# A nanobody against a DUF2007 domain-containing protein

Target, a DUF2007 domain-containing protein from Bacteroidota: MNNEWIVAYTSNNMYKVDLVKGLLLENGIKTEIMNKKDSVFLTGEIELYVHPNDFKKAQRIISERKDIE

Starting nanobody, numbered sequentially like the target: QVQLVESGGGLVQAGGSLRLSCAVSGRTSSIESLGWFRQAPGKEREFVAGIRVSDGSTYVADSAKGRFTISRDNAKNSVYLQMDSLKPEDTALYYCAALARPPANSPYGGGRLLYWGQGTQVTVSS

A model of the two together, with the target as the first chain:
């Protein structure tokens, strides 16, 4: 099983992260979320991770869809 | 690549103790943080404890504070979770996780990589 993930989207707004997660899932991209309690860096931001093979596709989809205002 | 292999899980009576181990291999010099997460049936995965490599700072979730201790052995590239005063609600699949820098000049820019182990089961009977 592929255990490697790369951050594709970061926001301090969980609604925006959930929106992007849904958009990526609509396009067949699996995601993982690391929130403030799940991060040892305690950055205050929420991170959405994808597998490396999906990274370029995920970035294109996010950049083309600007419903996160 | 980073590989994480957990061990030390098992069945234990309430009030008992267990020590989980996570063997870390691969690009270990790129690791910035290591931690333990857990997932009980029907629940979301939750943070348990973490350690920052740069200064050795530790963080423990409120549910485990005073009962669980995270530690690291740099020479063995291992991280441990000492679990004392175990309760039935601690029953879960426990995962080791690593946050790491991508290789220099990688297509990921200055992003962050996340690696998971496969997990070790802890079952606490009443």
């Amino acid at each position: 099983m592929n255990n490697e993930w790369i951050v594709a989207y970061t926001s301090n707004n969980m609604y925006k992260v959930d929106l992007v997660k849904g958009l990526l899932l609509e396009n067949g991209i699996k995601t993982e979320i690391m929130n403030k309690k799940d991060s040892v860096f305690l950055t205050g931001e929420i991170e959405l991770y994808v597998h490396p093979n999906d990274f370029k596709k995920a970035q294109r989809i996010i950049s083309e869809r600007k419903d996160i205002e | 690549q980073v590989q994480l292999v957990e061990s030390g899980g098992g069945l234990v009576q309430a009030g008992g103790s267990l020590r989980l181990s996570c063997a870390v291999s691969g690009r270990t010099s790129s690791i910035e943080s290591l931690g333990w997460f857990r997932q009980a049936p029907g629940k979301e995965r939750e943070f348990v404890a973490g350690i920052r490599v740069s200064d050795g700072s530790t963080y423990v979730a409120d549910s485990a504070k005073g009962r669980f201790t995270i530690s690291r052995d740099n020479a063995k590239n291992s991280v441990y979770l000492q679990m004392d005063s175990l309760k039935p609600e601690d029953t879960a699949l426990y995962y080791c996780a690593a946050l790491a820098r991508p290789p220099a000049n990688s297509p990921y820019g200055g992003g962050r990589l996340l690696y998971w182990g496969q997990g070790t089961q802890v079952t606490v009977s009443s």

Binding was never measured; all structures and outcomes below are computed predictions.

## 1. P107Y + Y108F + L114W

This CDR3 mutant was classified as strongly affinity-reducing in the prediction, so the starting design remained the parent sequence. L114 had lain against target M34 and Y49, its backbone hydrogen-bonded to target W5. Tryptophan may have been too bulky there, but no reliable pose emerged to show it.

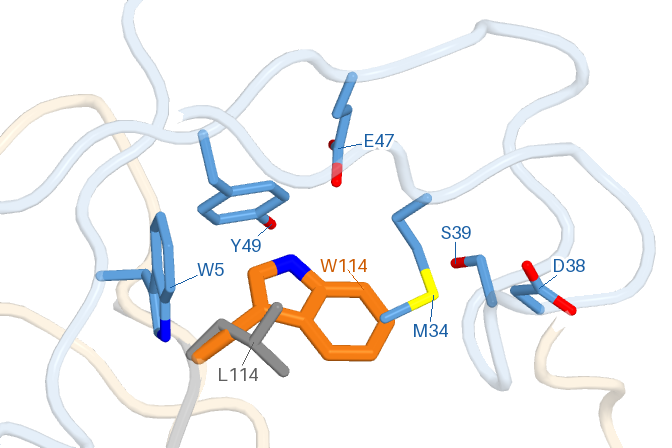
L114W laid onto the parent pose near target W5, M34 and Y49, with the old side chain gray, the new orange and target residues blue. Only one of the repeated predictions is pictured each time, with dashes for its possible hydrogen bonds; the text goes by what most predictions agree on, which may be fewer bonds.

## 2. E32I + Y59W + R112L

With these mutations, the binder was predicted to bind far more loosely. Leucine could not keep the salt bridge from R112 to target E47, and tryptophan enlarged a residue resting on target L42. The complex was too uncertain to apportion blame.

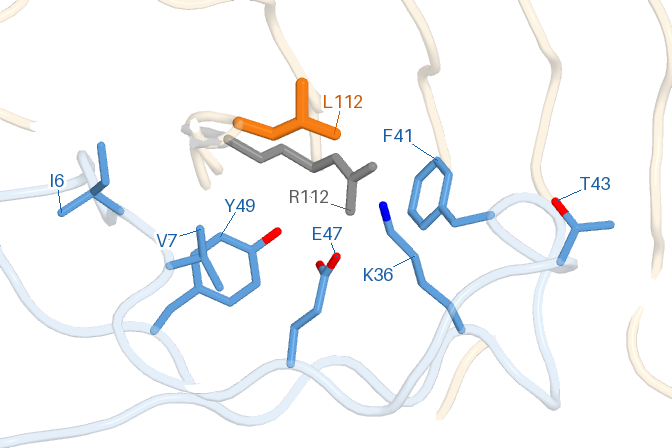
R112L near target V7, K36 and E47.

## 3. S33P + N105D + G111Q

This form performed worse than the parent sequence in the model. P33 added target V40 to the existing contact with target F41, and Q111 settled against target I6. However, L113 left target E4 and W116 lost a hydrogen bond to target N3, perhaps outweighing those gains.

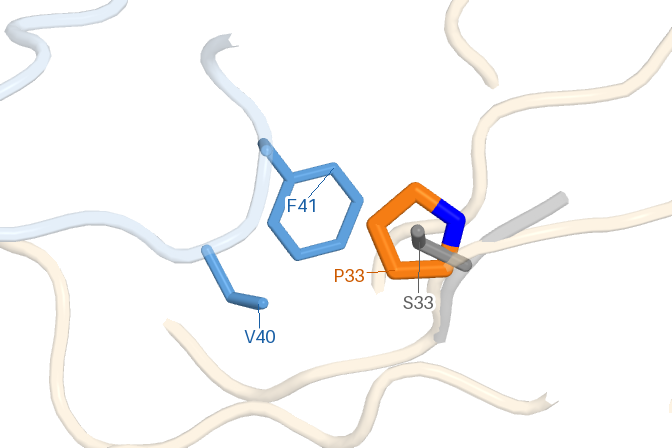
S33P beside target V40 and F41.

## 4. L99F + P103S + L113F

The modelled interface was more stable, and this mutant became the parent sequence. Residue 99 moved from target F41 to target M34, F113 kept the contacts with target E4 and I6, and S103 had no lasting partner. The larger rings may have covered nonpolar surface more fully.

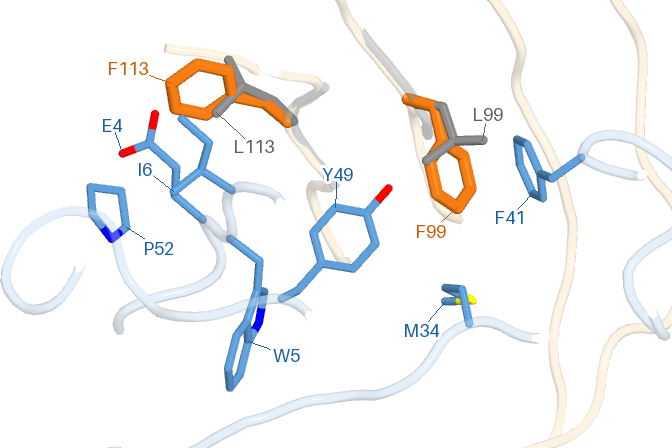
L113F and L99F among target E4, I6, M34 and F41.

## 5. F99W + F113H + L114E

Predicted binding strength shrank sharply, and the binder could not be placed reliably. Three hydrophobic contact residues had become bulkier, more polar or charged. Glutamate at 114 was plausibly costly, since burying a charge against target M34 and Y49 would mean stripping away its water.

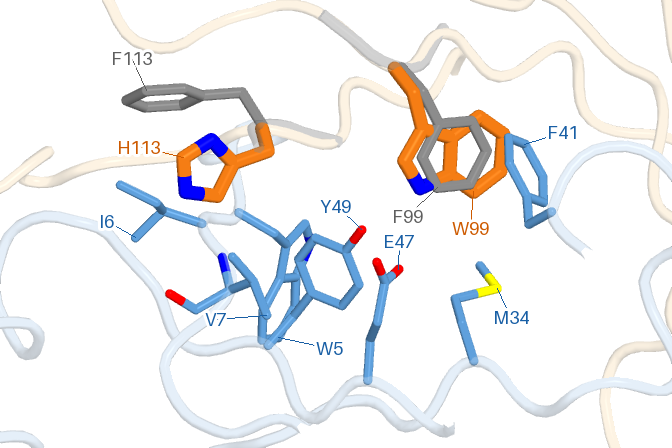
F113H and F99W laid onto the parent pose near target I6, M34 and F41.

## 6. S33A + F99L + Y108F

This mutant was a worse predicted binder than the parent sequence. A33 still touched target F41, and F108 retained target I6, P52 and F55. Leucine at 99 switched back from target M34 to F41, and binder V2 lost its hydrogen bond to target N3. The result was consistent with a preference for phenylalanine at 99, without isolating it.

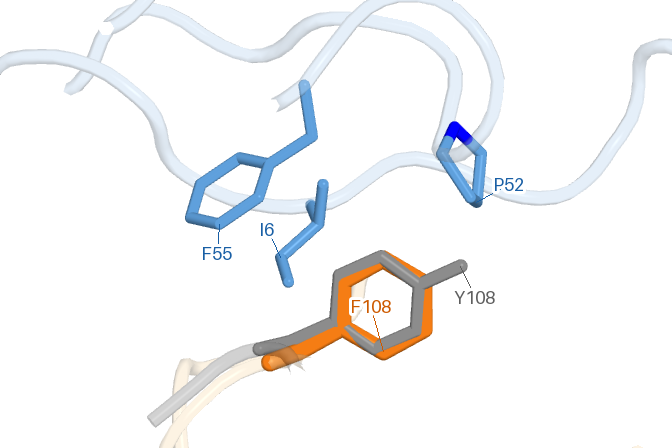
Y108F beside target I6, P52 and F55.

## 7. S33W + G50W + F113A

The prediction classed this mutant as strongly affinity-reducing. Both tryptophans reached target V40, but A113 only grazed target E4 and I6, which the ring had covered. The backbone hydrogen bond from R112 to target V7 also disappeared, suggesting that CDR3 had loosened from the target strand.

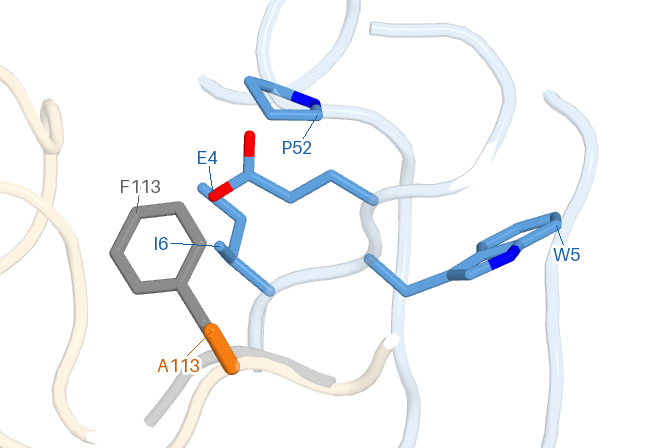
F113A near target E4, W5 and I6.

## 8. G50Y + F99D + G111D

Once mutated, the binder was expected to hold the target far more loosely, and it had no dependable pose. Aspartate replaced the ring lying on target M34, while two glycines near target V40 and I6 acquired side chains. Either crowding or charge beside nonpolar surface could have been responsible.

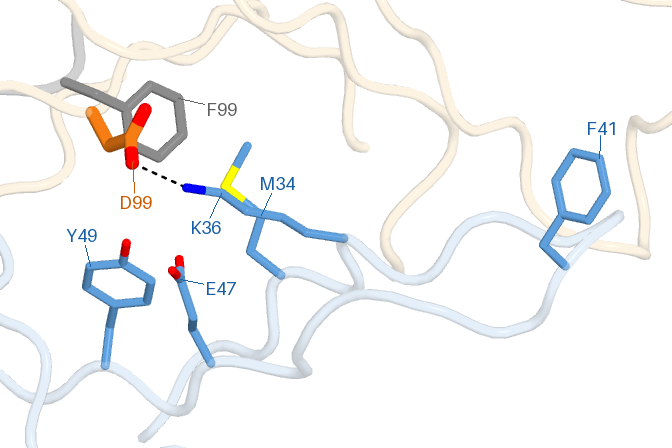
F99D near target M34, K36 and F41.

## 9. P102L + P107D + G109P

This form outperformed the parent sequence in the model and replaced it. None of the new residues touched the target steadily. Elsewhere, Y108 gained a hydrogen bond to the backbone of target P52, and binder F47 exchanged target D38 for F41. Relocating prolines may have reshaped CDR3, though the contacts gave no clear explanation.

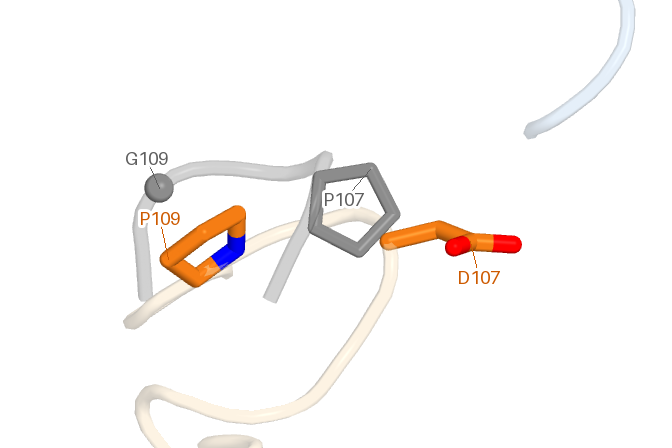
P107D and G109P, with no target residue close enough to draw.

## 10. Y108D + R112E + F113L

The modelled interface was about as stable as before, and the parent sequence was retained. D108 gave up all the tyrosine's contacts, and L113 kept target I6 but lost E4. R112 had paired with target E47 while lying near the like-charged target K36. E112 reversed this arrangement, bridging to K36 and keeping the backbone bond to target V7, so either charge could apparently find a partner.

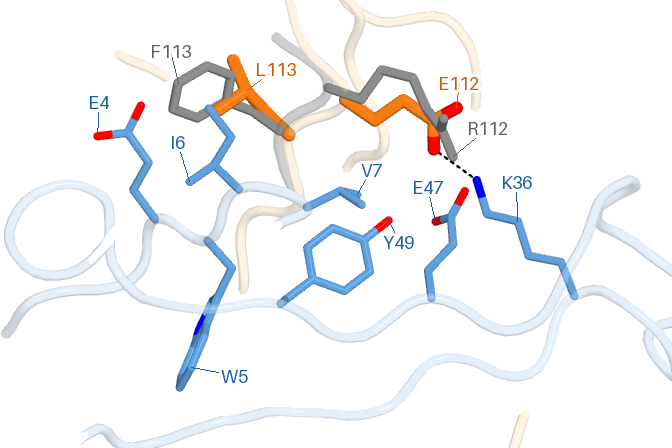
R112E and F113L near target E4, I6, K36 and E47.

## 11. S33H + Y108D

Predicted binding strength grew, making this the parent sequence. H33 in CDR1 spanned target F41 and L42, where serine had reached only F41. D108 again made no stable contact, but P109 now lay against target I6 and F55. Proline seemed to take over the tyrosine's hydrophobic patch, although the two mutations' contributions could not be separated.

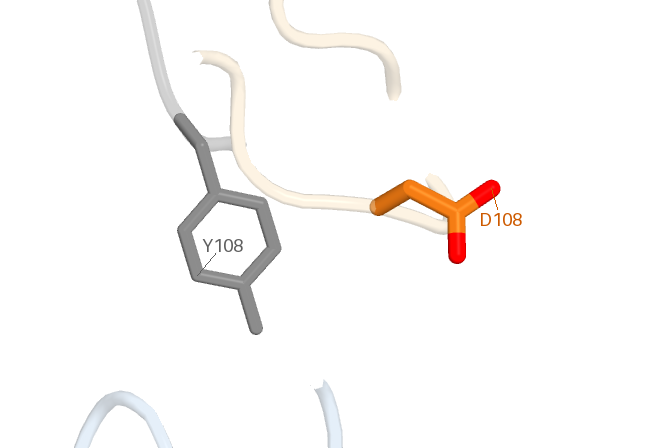
Y108D, with the old binder laid onto the new pose and no target residue close enough to draw.

## 12. P109V + R112W + L114K

This mutant was a far worse predicted binder than the parent sequence and yielded no trustworthy complex. It removed the proline on target I6 and F55, abolished the salt bridge to target E47 and put a charge in place of the leucine on target Y49. Any of these could have mattered.

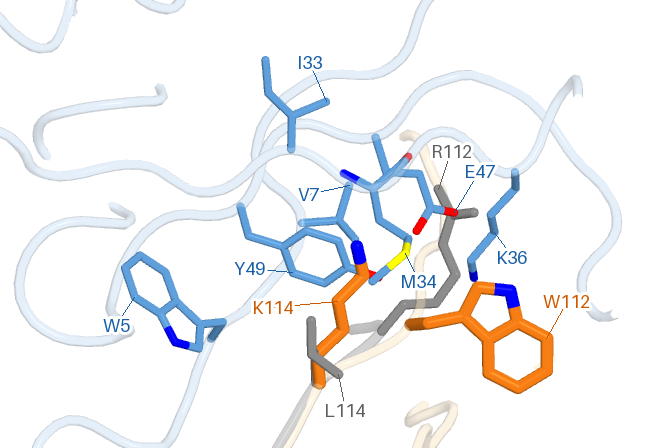
R112W and L114K laid onto the parent pose near target V7, E47 and Y49.

## 13. R52S + Y115R

The computed classification was strongly affinity-reducing, with the pose unresolved. R52 had only brushed target F41, whereas Y115 had both leaned on and hydrogen-bonded to target E4. Losing the tyrosine was thus the likelier cause, even though arginine offered a complementary charge.

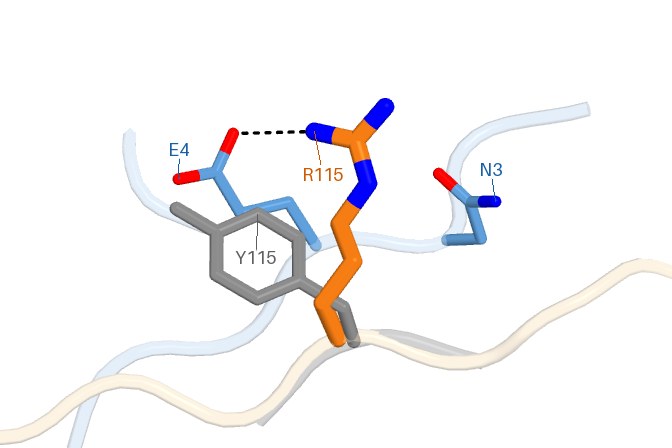
Y115R beside target N3 and E4.

## 14. R52P + R112T + F113M

With these mutations, predicted binding was looser. P52 of the binder met target F41, and M113 preserved the contacts with target E4 and I6. T112 kept the backbone bond to target V7 and touched target Y49, but formed no salt bridge. That loss, along with F99 leaving target K36, may have explained the decline.

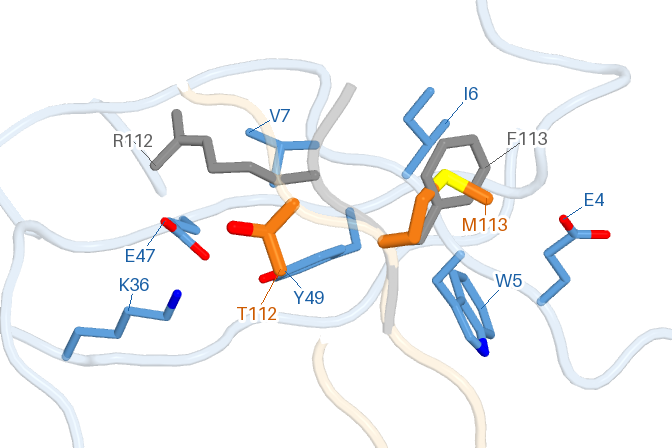
R112T and F113M near target I6, V7, E47 and Y49.

## 15. L34I + F99S + F113L

This form performed far worse than the parent sequence in the model. I34, like leucine, scarcely reached target F41. S99 touched target F41 and L42 but lost M34 and K36, while L113 lost target E4 and P109 slipped off target I6. Since F113L had appeared in the neutral mutant 10, suspicion fell more on F99S.

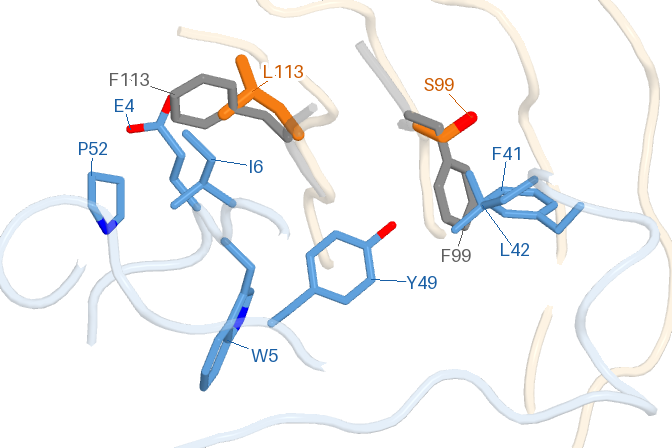
F113L and F99S near target E4, I6, F41 and L42.

## 16. H33V + L114V

The modelled interface was less stable, so the parent sequence stood. V33 still contacted target F41 and L42, and V114 kept target Y49 and the backbone bond to target W5. W116 lost a hydrogen bond to target E32, while V2 regained one to target N3. These small shifts did not clearly explain the outcome.

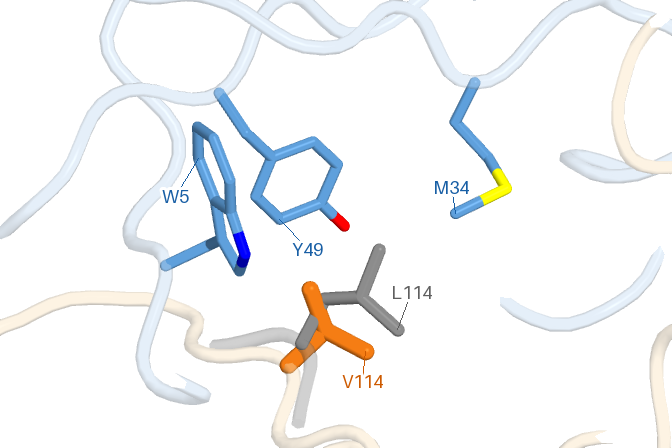
L114V beside target W5, M34 and Y49.

## What the predictions favored

The best design was mutant 11, which carried S33H + L99F + P102L + P103S + P107D + Y108D + G109P + L113F. It was predicted to bind far better than the starting nanobody, with a confidently modelled interface.

Final sequence: QVQLVESGGGLVQAGGSLRLSCAVSGRTSSIEHLGWFRQAPGKEREFVAGIRVSDGSTYVADSAKGRFTISRDNAKNSVYLQMDSLKPEDTALYYCAAFARLSANSDDPGGRFLYWGQGTQVTVSS

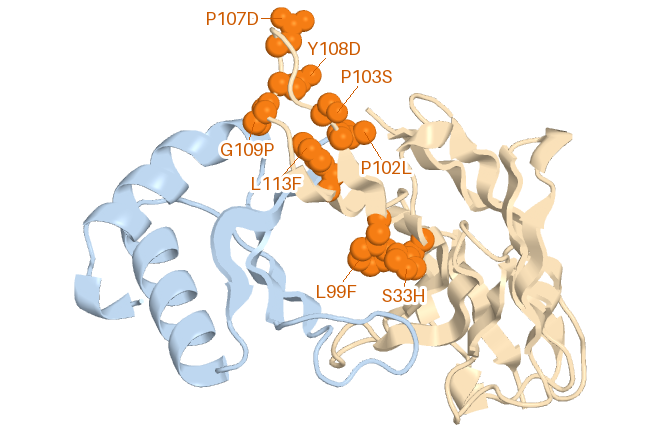
The final complex, with the target pale blue, the binder pale orange and side chains that differ from the start as orange spheres.

The predictions favored a binder whose residues 112, 114 and 116 formed backbone hydrogen bonds with target V7, W5 and N3. Along this stretch, the preferred side chains were a charged residue at 112 between target K36 and E47, phenylalanine at 113 over target E4 and I6, leucine at 114 on target Y49, and tyrosine at 115 on target E4.

Around that core, the models favored rings on nonpolar surface: F99 on target M34 and L42, H33 on target F41 and L42, and Y108 or P109 on target I6 and F55. The unmutated framework added F37 and W116 on target M34, F47 on target V40 and F41, and a salt bridge from R45 to target E32.

Mutations always came in groups, so the warnings are inferences. The predictions disfavored designs with small or polar residues at 99 or 113, uncharged residues at 112, any tested replacement of L114 or Y115, large aromatics at 50, or tryptophan added at the interface.